# Nanobody edits against an alphaproteobacterial N-acetyltransferase

Target N-acetyltransferase: MSDLTLHDDGRQLTTDVEGHELVIRYDWQSDDVMRVDFVGVPSALGGRGLGTKLVGKLVEKARAENFKLVPICGFARTQIDRHPDWKDVLA

Starting nanobody (VHH): QVQLVESGGGVVQPGRSLRLSCAASGFTFSIAMMGWYRQAPGKQRELVARILISGGNTNYADSVKGRFTISRDNSKNTMYLQMNSLKPEDTAVYYCAAYPSEGGRLTLLYWGQGTQVTVSS

The site spans the target's D8–R11 loop, its W28–S30 strand, the adjoining D31 and the helix residue E65. The nanobody's framework meets the loop, CDR2 faces D31 and E65, and all three CDRs touch the strand.

Numbering is sequential along each chain and follows no antibody scheme. Below, residues belong to the binder unless marked as the target's. All structures and effects come from a model's assessment of the interface, not from measurement.

## CDR2 and target E65

The first mutant combines R50->S in CDR2 with R105->L in CDR3. R50 rests against target W28 and forms a salt bridge with target E65, while R105 sits near the like charge of target R35. The model predicts greatly impaired binding. It cannot place this binder reliably, and the pair alone does not show which edit is responsible.

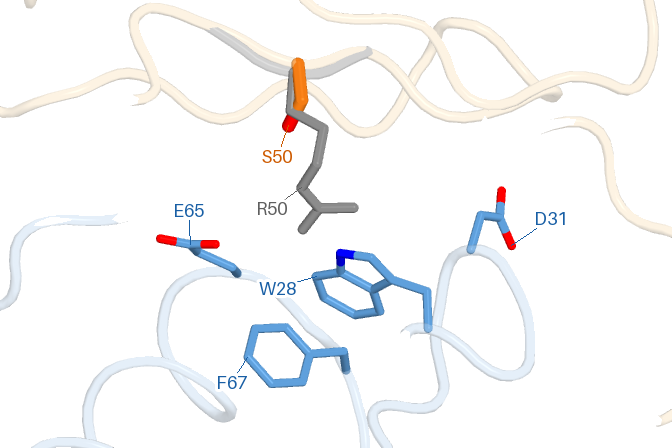
R50->S overlaid on the earlier pose near target W28 and E65, with the old side chain gray, the new one orange and target residues blue. Throughout, dashed lines are the polar contacts of just the one model drawn; the description keeps to bonds found in a majority of the models.

N59->K lengthens a CDR2 side chain that lies against target E65. Given this edit, the model expects diminished binding. No dependable pose emerges to explain why, but a nearby glutamate is evidently not enough to make lysine favorable.

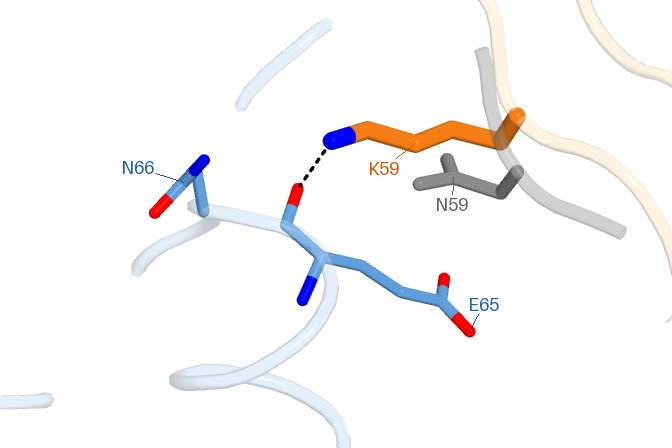
N59->K beside target E65 and N66.

R50->I, on its own, puts a branched hydrocarbon in place of the arginine touching target W28 and E65. Predicted affinity decreases sharply. The pose is uncertain, but isoleucine cannot form the salt bridge, which is a plausible cause.

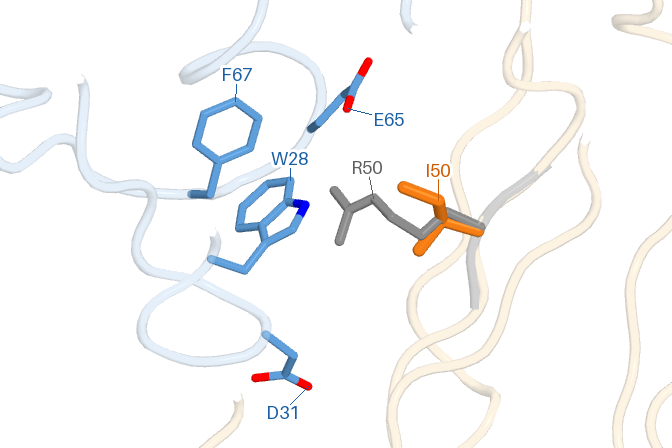
R50->I overlaid on the earlier pose, with target W28, D31, E65 and F67.

## The target's R11 loop and the surface around W28

L108->D puts an acid in CDR3 where leucine has no consistent target contact. With this edit, the nanobody is predicted to bind more strongly. D108 forms a salt bridge with target R11, and a polar group probably suits this charged neighborhood better than leucine does. The mutant becomes the best design so far.

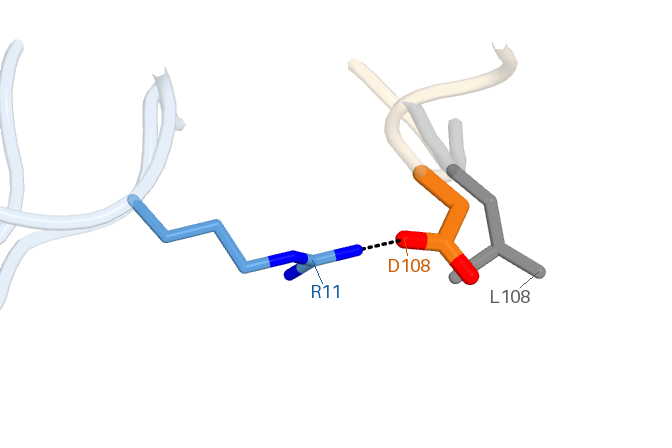
L108->D beside target R11.

R50->K keeps the positive charge facing target E65 but changes the group lying on target W28. Against the best design so far, its modelled binding is judged far worse. No reliable pose is found. Charge alone seems insufficient: arginine's flat guanidinium can lie against an aromatic ring while donating several hydrogen bonds, which lysine mimics poorly.

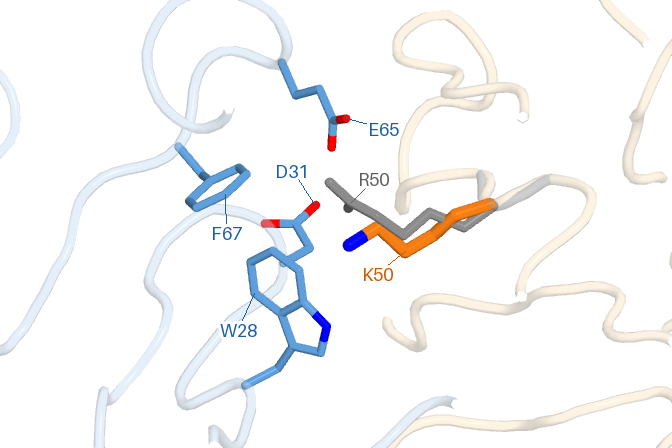
R50->K overlaid on the earlier pose near target W28 and E65.

D108->Q replaces the acid paired with target R11 by a neutral amide. This sequence is predicted to bind about as tightly. Q108 has no lasting target contact, while Y99 gains hydrogen bonds to target D27 and the backbone of target W28. Those bonds may compensate, or polarity at 108 may matter more than the salt bridge. D108 stays.

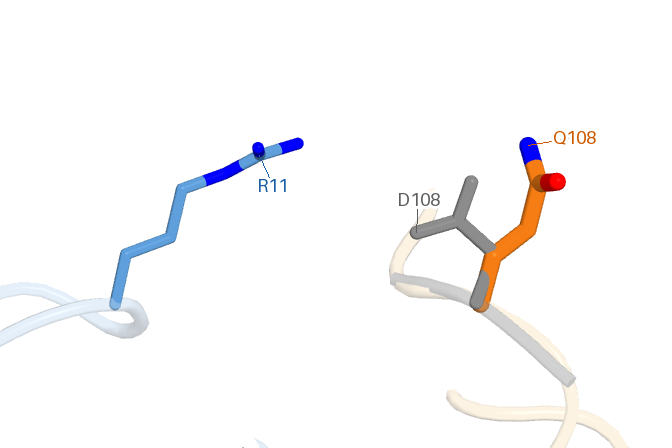
D108->Q beside target R11.

R50->E reverses the charge next to target W28 and E65, and S54->T enlarges a CDR2 residue that grazes target D31. The model's output is severely impaired binding, with no trustworthy pose. Repulsion from target E65 is plausible and fits the other losses at position 50, though the effect of T54 is not isolated.

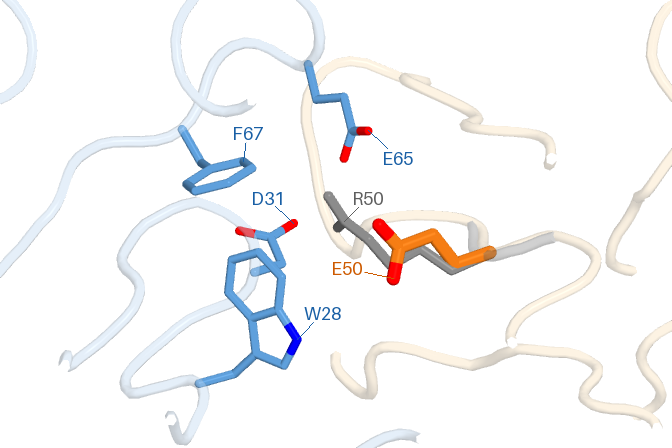
R50->E overlaid on the earlier pose near target W28 and E65.

L52->K and L109->E put charges in place of two leucines, one in CDR2 against target D31 and one in CDR3 against target G10 and R11. Given both, the model expects much weaker binding. Each new charge looks complementary to its target neighbor, yet no clear pose results. Lost nonpolar packing at either position may outweigh any attraction.

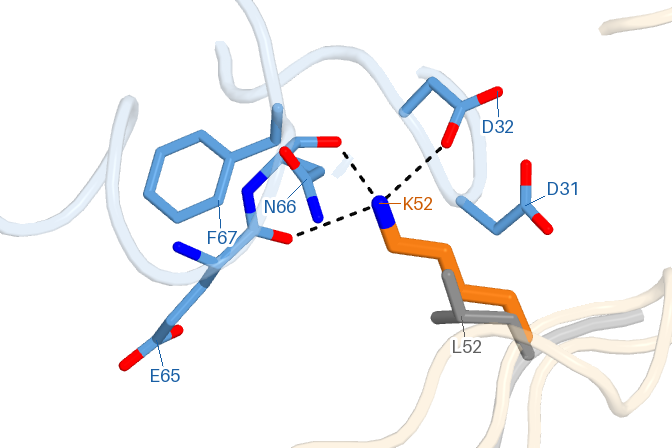
L52->K near target D31, D32 and E65.

Y99->S and L109->T shrink two CDR3 side chains, which touch target W28 and target G10 and R11, respectively. Predicted affinity falls steeply. The model settles on no pose, but the smaller, polar residues probably cover these surfaces less well. Neither edit can be blamed alone.

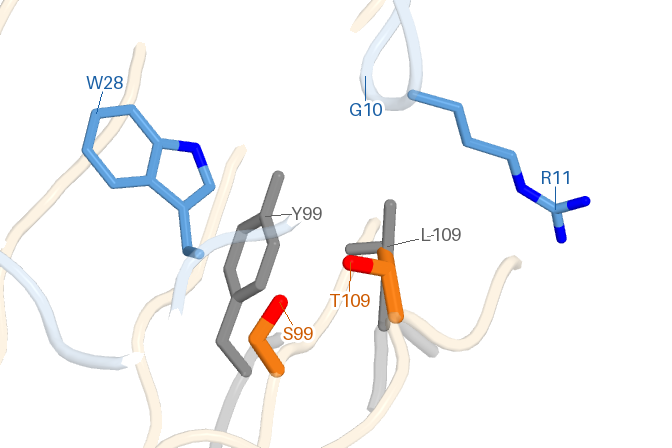
Y99->S and L109->T with target G10, R11 and W28.

## CDR2 and CDR3 along target W28–D31

I53->S comes with L106->I. I53 in CDR2 touches target D31 and hydrogen bonds to it through its own backbone. L106 in CDR3 lies along target W28–S30, with a backbone-to-backbone hydrogen bond to target Q29. So edited, the binder is expected to bind more strongly.

I106 keeps that bond and the packing on target W28 and S30, S53 has no stable contact, and N59 gains a hydrogen bond to target E65. Isoleucine's β-branch favors an extended backbone and may help it pair with the strand, although this mutant does not separate the edits. Both carry forward.

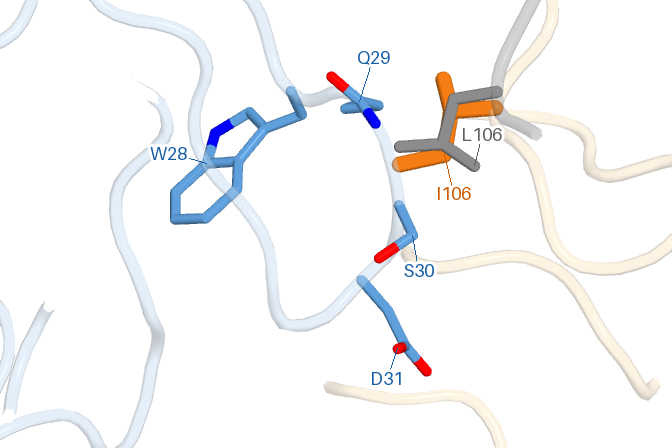
L106->I along target W28, Q29, S30 and D31.

G104->T adds a side chain where CDR3 only brushes target S30. Its computed binding is judged far worse than that of the best design so far. T104 makes only glancing contact with target Q29 and S30, and R105 loses its packing on target Q29. These small changes hardly explain the loss; the loop may need glycine's backbone freedom.

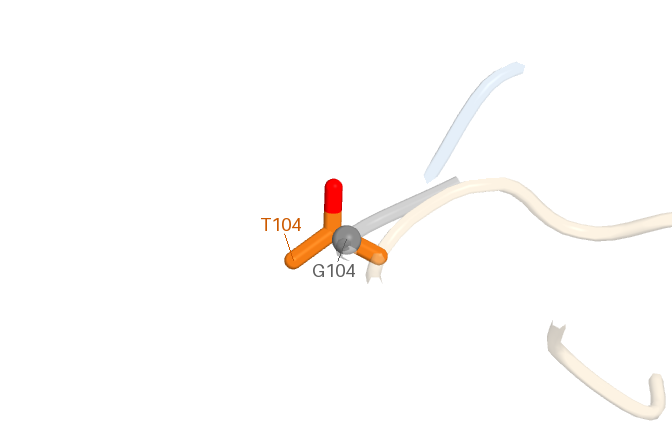
G104->T, with no target residue close enough to be drawn.

R105->S and I106->H alter neighbors on the strand: R105 now rests on target Q29, and I106 bonds to that residue's backbone while touching target W28 and S30. This sequence is predicted to bind far more loosely. H106 lies against target D27 instead, without the backbone bond, and S105 only skims target Q29 and R35. N59 also loses its bond to target E65. New hydrogen bonds from S53 to target D31 and from T107 to target R11 apparently cannot make up for the lost strand pairing.

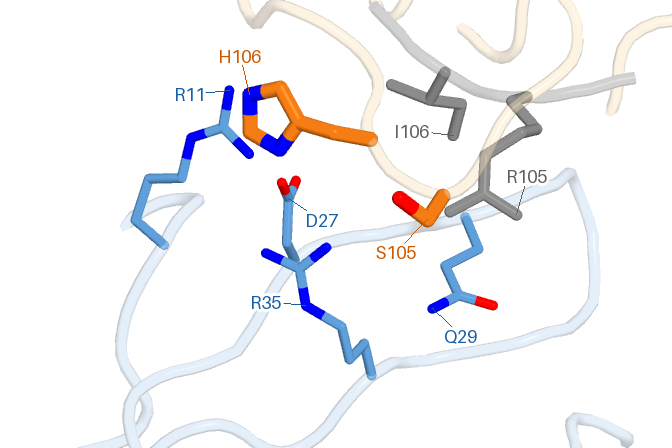
I106->H and R105->S near target R11, D27, Q29 and R35, with the old binder overlaid on the new pose.

L52->G removes the side chain against target D31, while R105->Q neutralizes the one against target Q29. The model predicts improved binding. Both new residues make only light contact, but S53 now hydrogen bonds to target D31 through backbone and side chain, and I106 adds packing on target Q29. The bond from N59 to target E65 is lost. Glycine may let CDR2 settle against target D31, and glutamine may ease repulsion from target R35. Both edits join the best design so far.

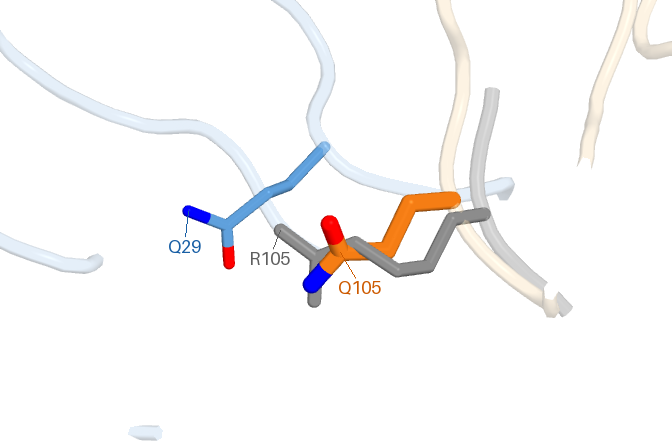
R105->Q beside target Q29.

S53->I restores the starting residue, removing the hydroxyl bonded to target D31. Here the model expects essentially unaltered binding. I53 keeps the backbone bond and packs against target D31 instead. This tolerance suggests that L106->I drove the earlier paired gain, although the surrounding sequence has since changed. S53 stays.

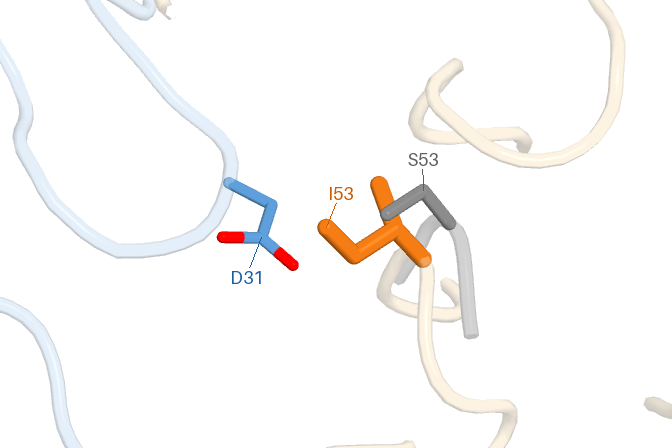
S53->I beside target D31.

M33->N shortens the CDR1 residue lying on target W28 and D31, and N57->Y enlarges a CDR2 residue at the fringe of target D31, D32, E65 and N66. Predicted affinity decreases greatly. Y57 reaches target D32 and bonds to the backbone of target E65, but N33 keeps little contact. R50 loses its salt bridge and I106 its backbone bond, despite new hydrogen bonds from R50 to target D31 and from N59 to target E65. Either lost methionine packing or tyrosine's bulk could be shifting the interface.

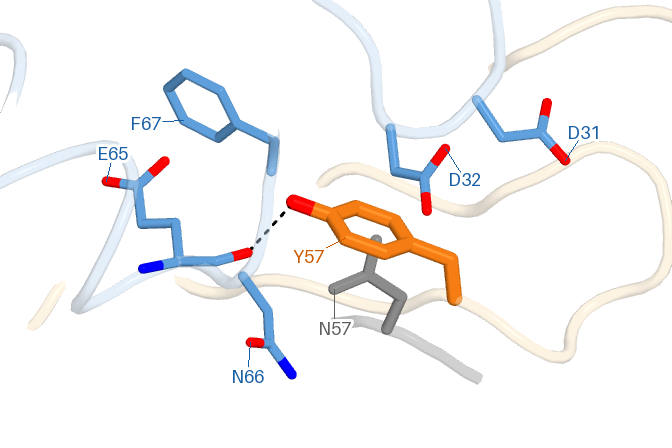
N57->Y among target D31, D32, E65, N66 and F67.

G52->T adds a small side chain where glycine scarcely meets target D31, and I106->V trims the residue along target W28–S30. With these edits, the binder is predicted to bind about as strongly. T52 packs against target D31, V106 keeps all the strand contacts, and N57 gains a bond to the backbone of target E65. This fits a preference for β-branched hydrocarbons at 106. Neither edit is retained.

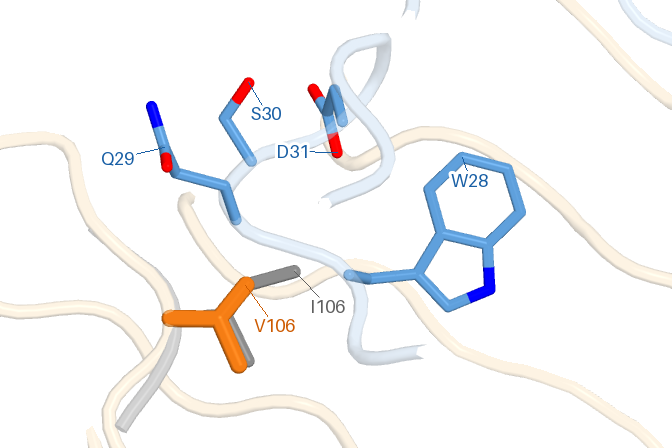
I106->V along target W28, Q29, S30 and D31.

N59->R puts a positive charge at a position touching target E65, while I106->N makes the contact with target W28–S30 polar. Modelled binding is judged far worse than for the best design so far. R59 still touches target E65 and bonds to its backbone, and framework Q44 gains contact with target H7. N106, however, only grazes target D27 and W28. Lost strand pairing is a likely cause, though R59 may contribute, since lysine there is also unfavorable.

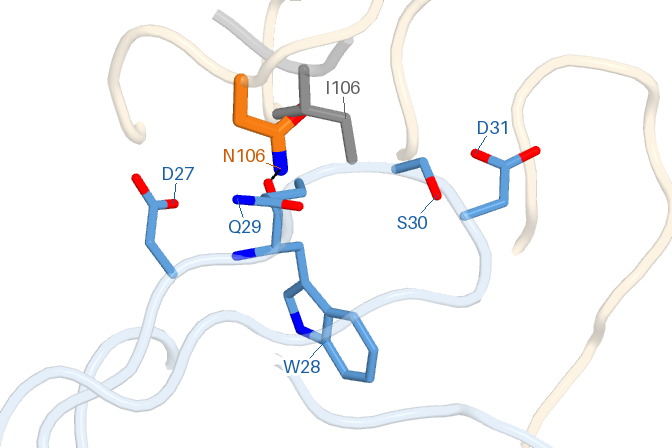
I106->N near target D27 through D31.

I106->L returns leucine to the position along target W28–S30, and L109->G removes the side chain covering target G10 and R11. This sequence is predicted to bind more loosely. L106 moves to target D27 and R35, and G109 only brushes target D27. Y37, Q44 and Y99 gain contacts with target D8, H7 and G10, respectively. Because L106 does pair with the strand in earlier designs, the shift may partly reflect the loss of L109 as an anchor.

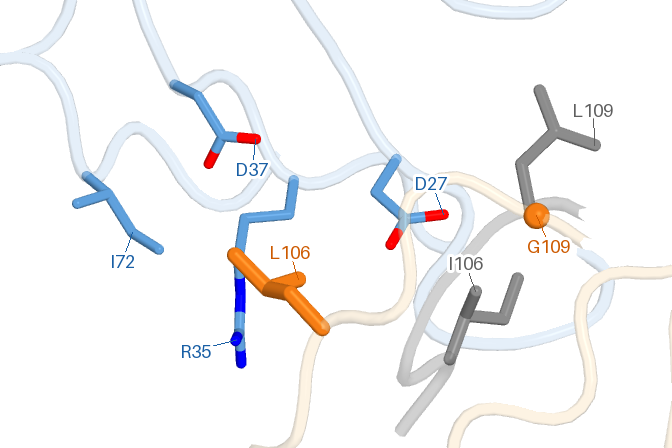
I106->L and L109->G near target D27, R35, D37 and I72, with the old binder overlaid on the new pose.

## The whole interface

The best design overall carries L52->G, I53->S, R105->Q, L106->I and L108->D. It is predicted to bind far better than the start, with a confidently modelled interface.

Its sequence: QVQLVESGGGVVQPGRSLRLSCAASGFTFSIAMMGWYRQAPGKQRELVARIGSSGGNTNYADSVKGRFTISRDNSKNTMYLQMNSLKPEDTAVYYCAAYPSEGGQITDLYWGQGTQVTVSS

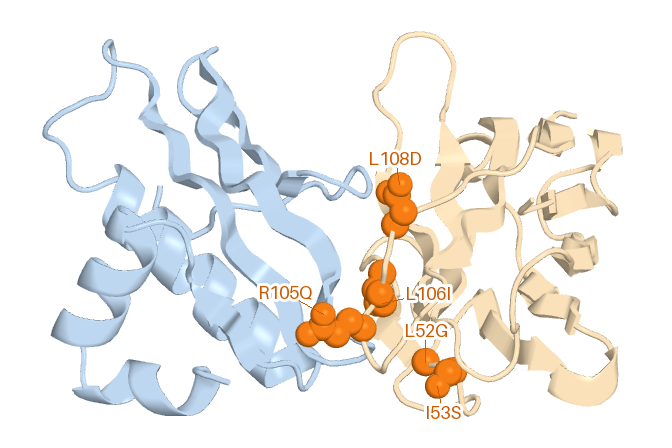
The final complex, with the target pale blue, the binder pale orange and side chains that differ from the start as orange spheres.

The predictions favor a binder that surrounds target W28 with M33, R50 and Y99. The evidence is clearest for arginine at 50, which also bridges to target E65; M33 and Y99 are changed only in pairs. Along the target strand, they favor isoleucine or valine at 106, backbone-bonded to target Q29, with glycine at 104. At the target's D8–R11 loop, the favored design keeps framework Y37 and L47, leucine at 109 and a polar residue at 108, either aspartate or glutamine.

There is more latitude near target D31, where glycine or threonine at 52 and serine or isoleucine at 53 appear in comparable designs, all with glutamine at 105. The predictions argue against replacing R50, even with lysine, making 106 polar, stripping packing from 33, 99 or 109, or adding a charge merely because the opposite charge lies nearby on the target.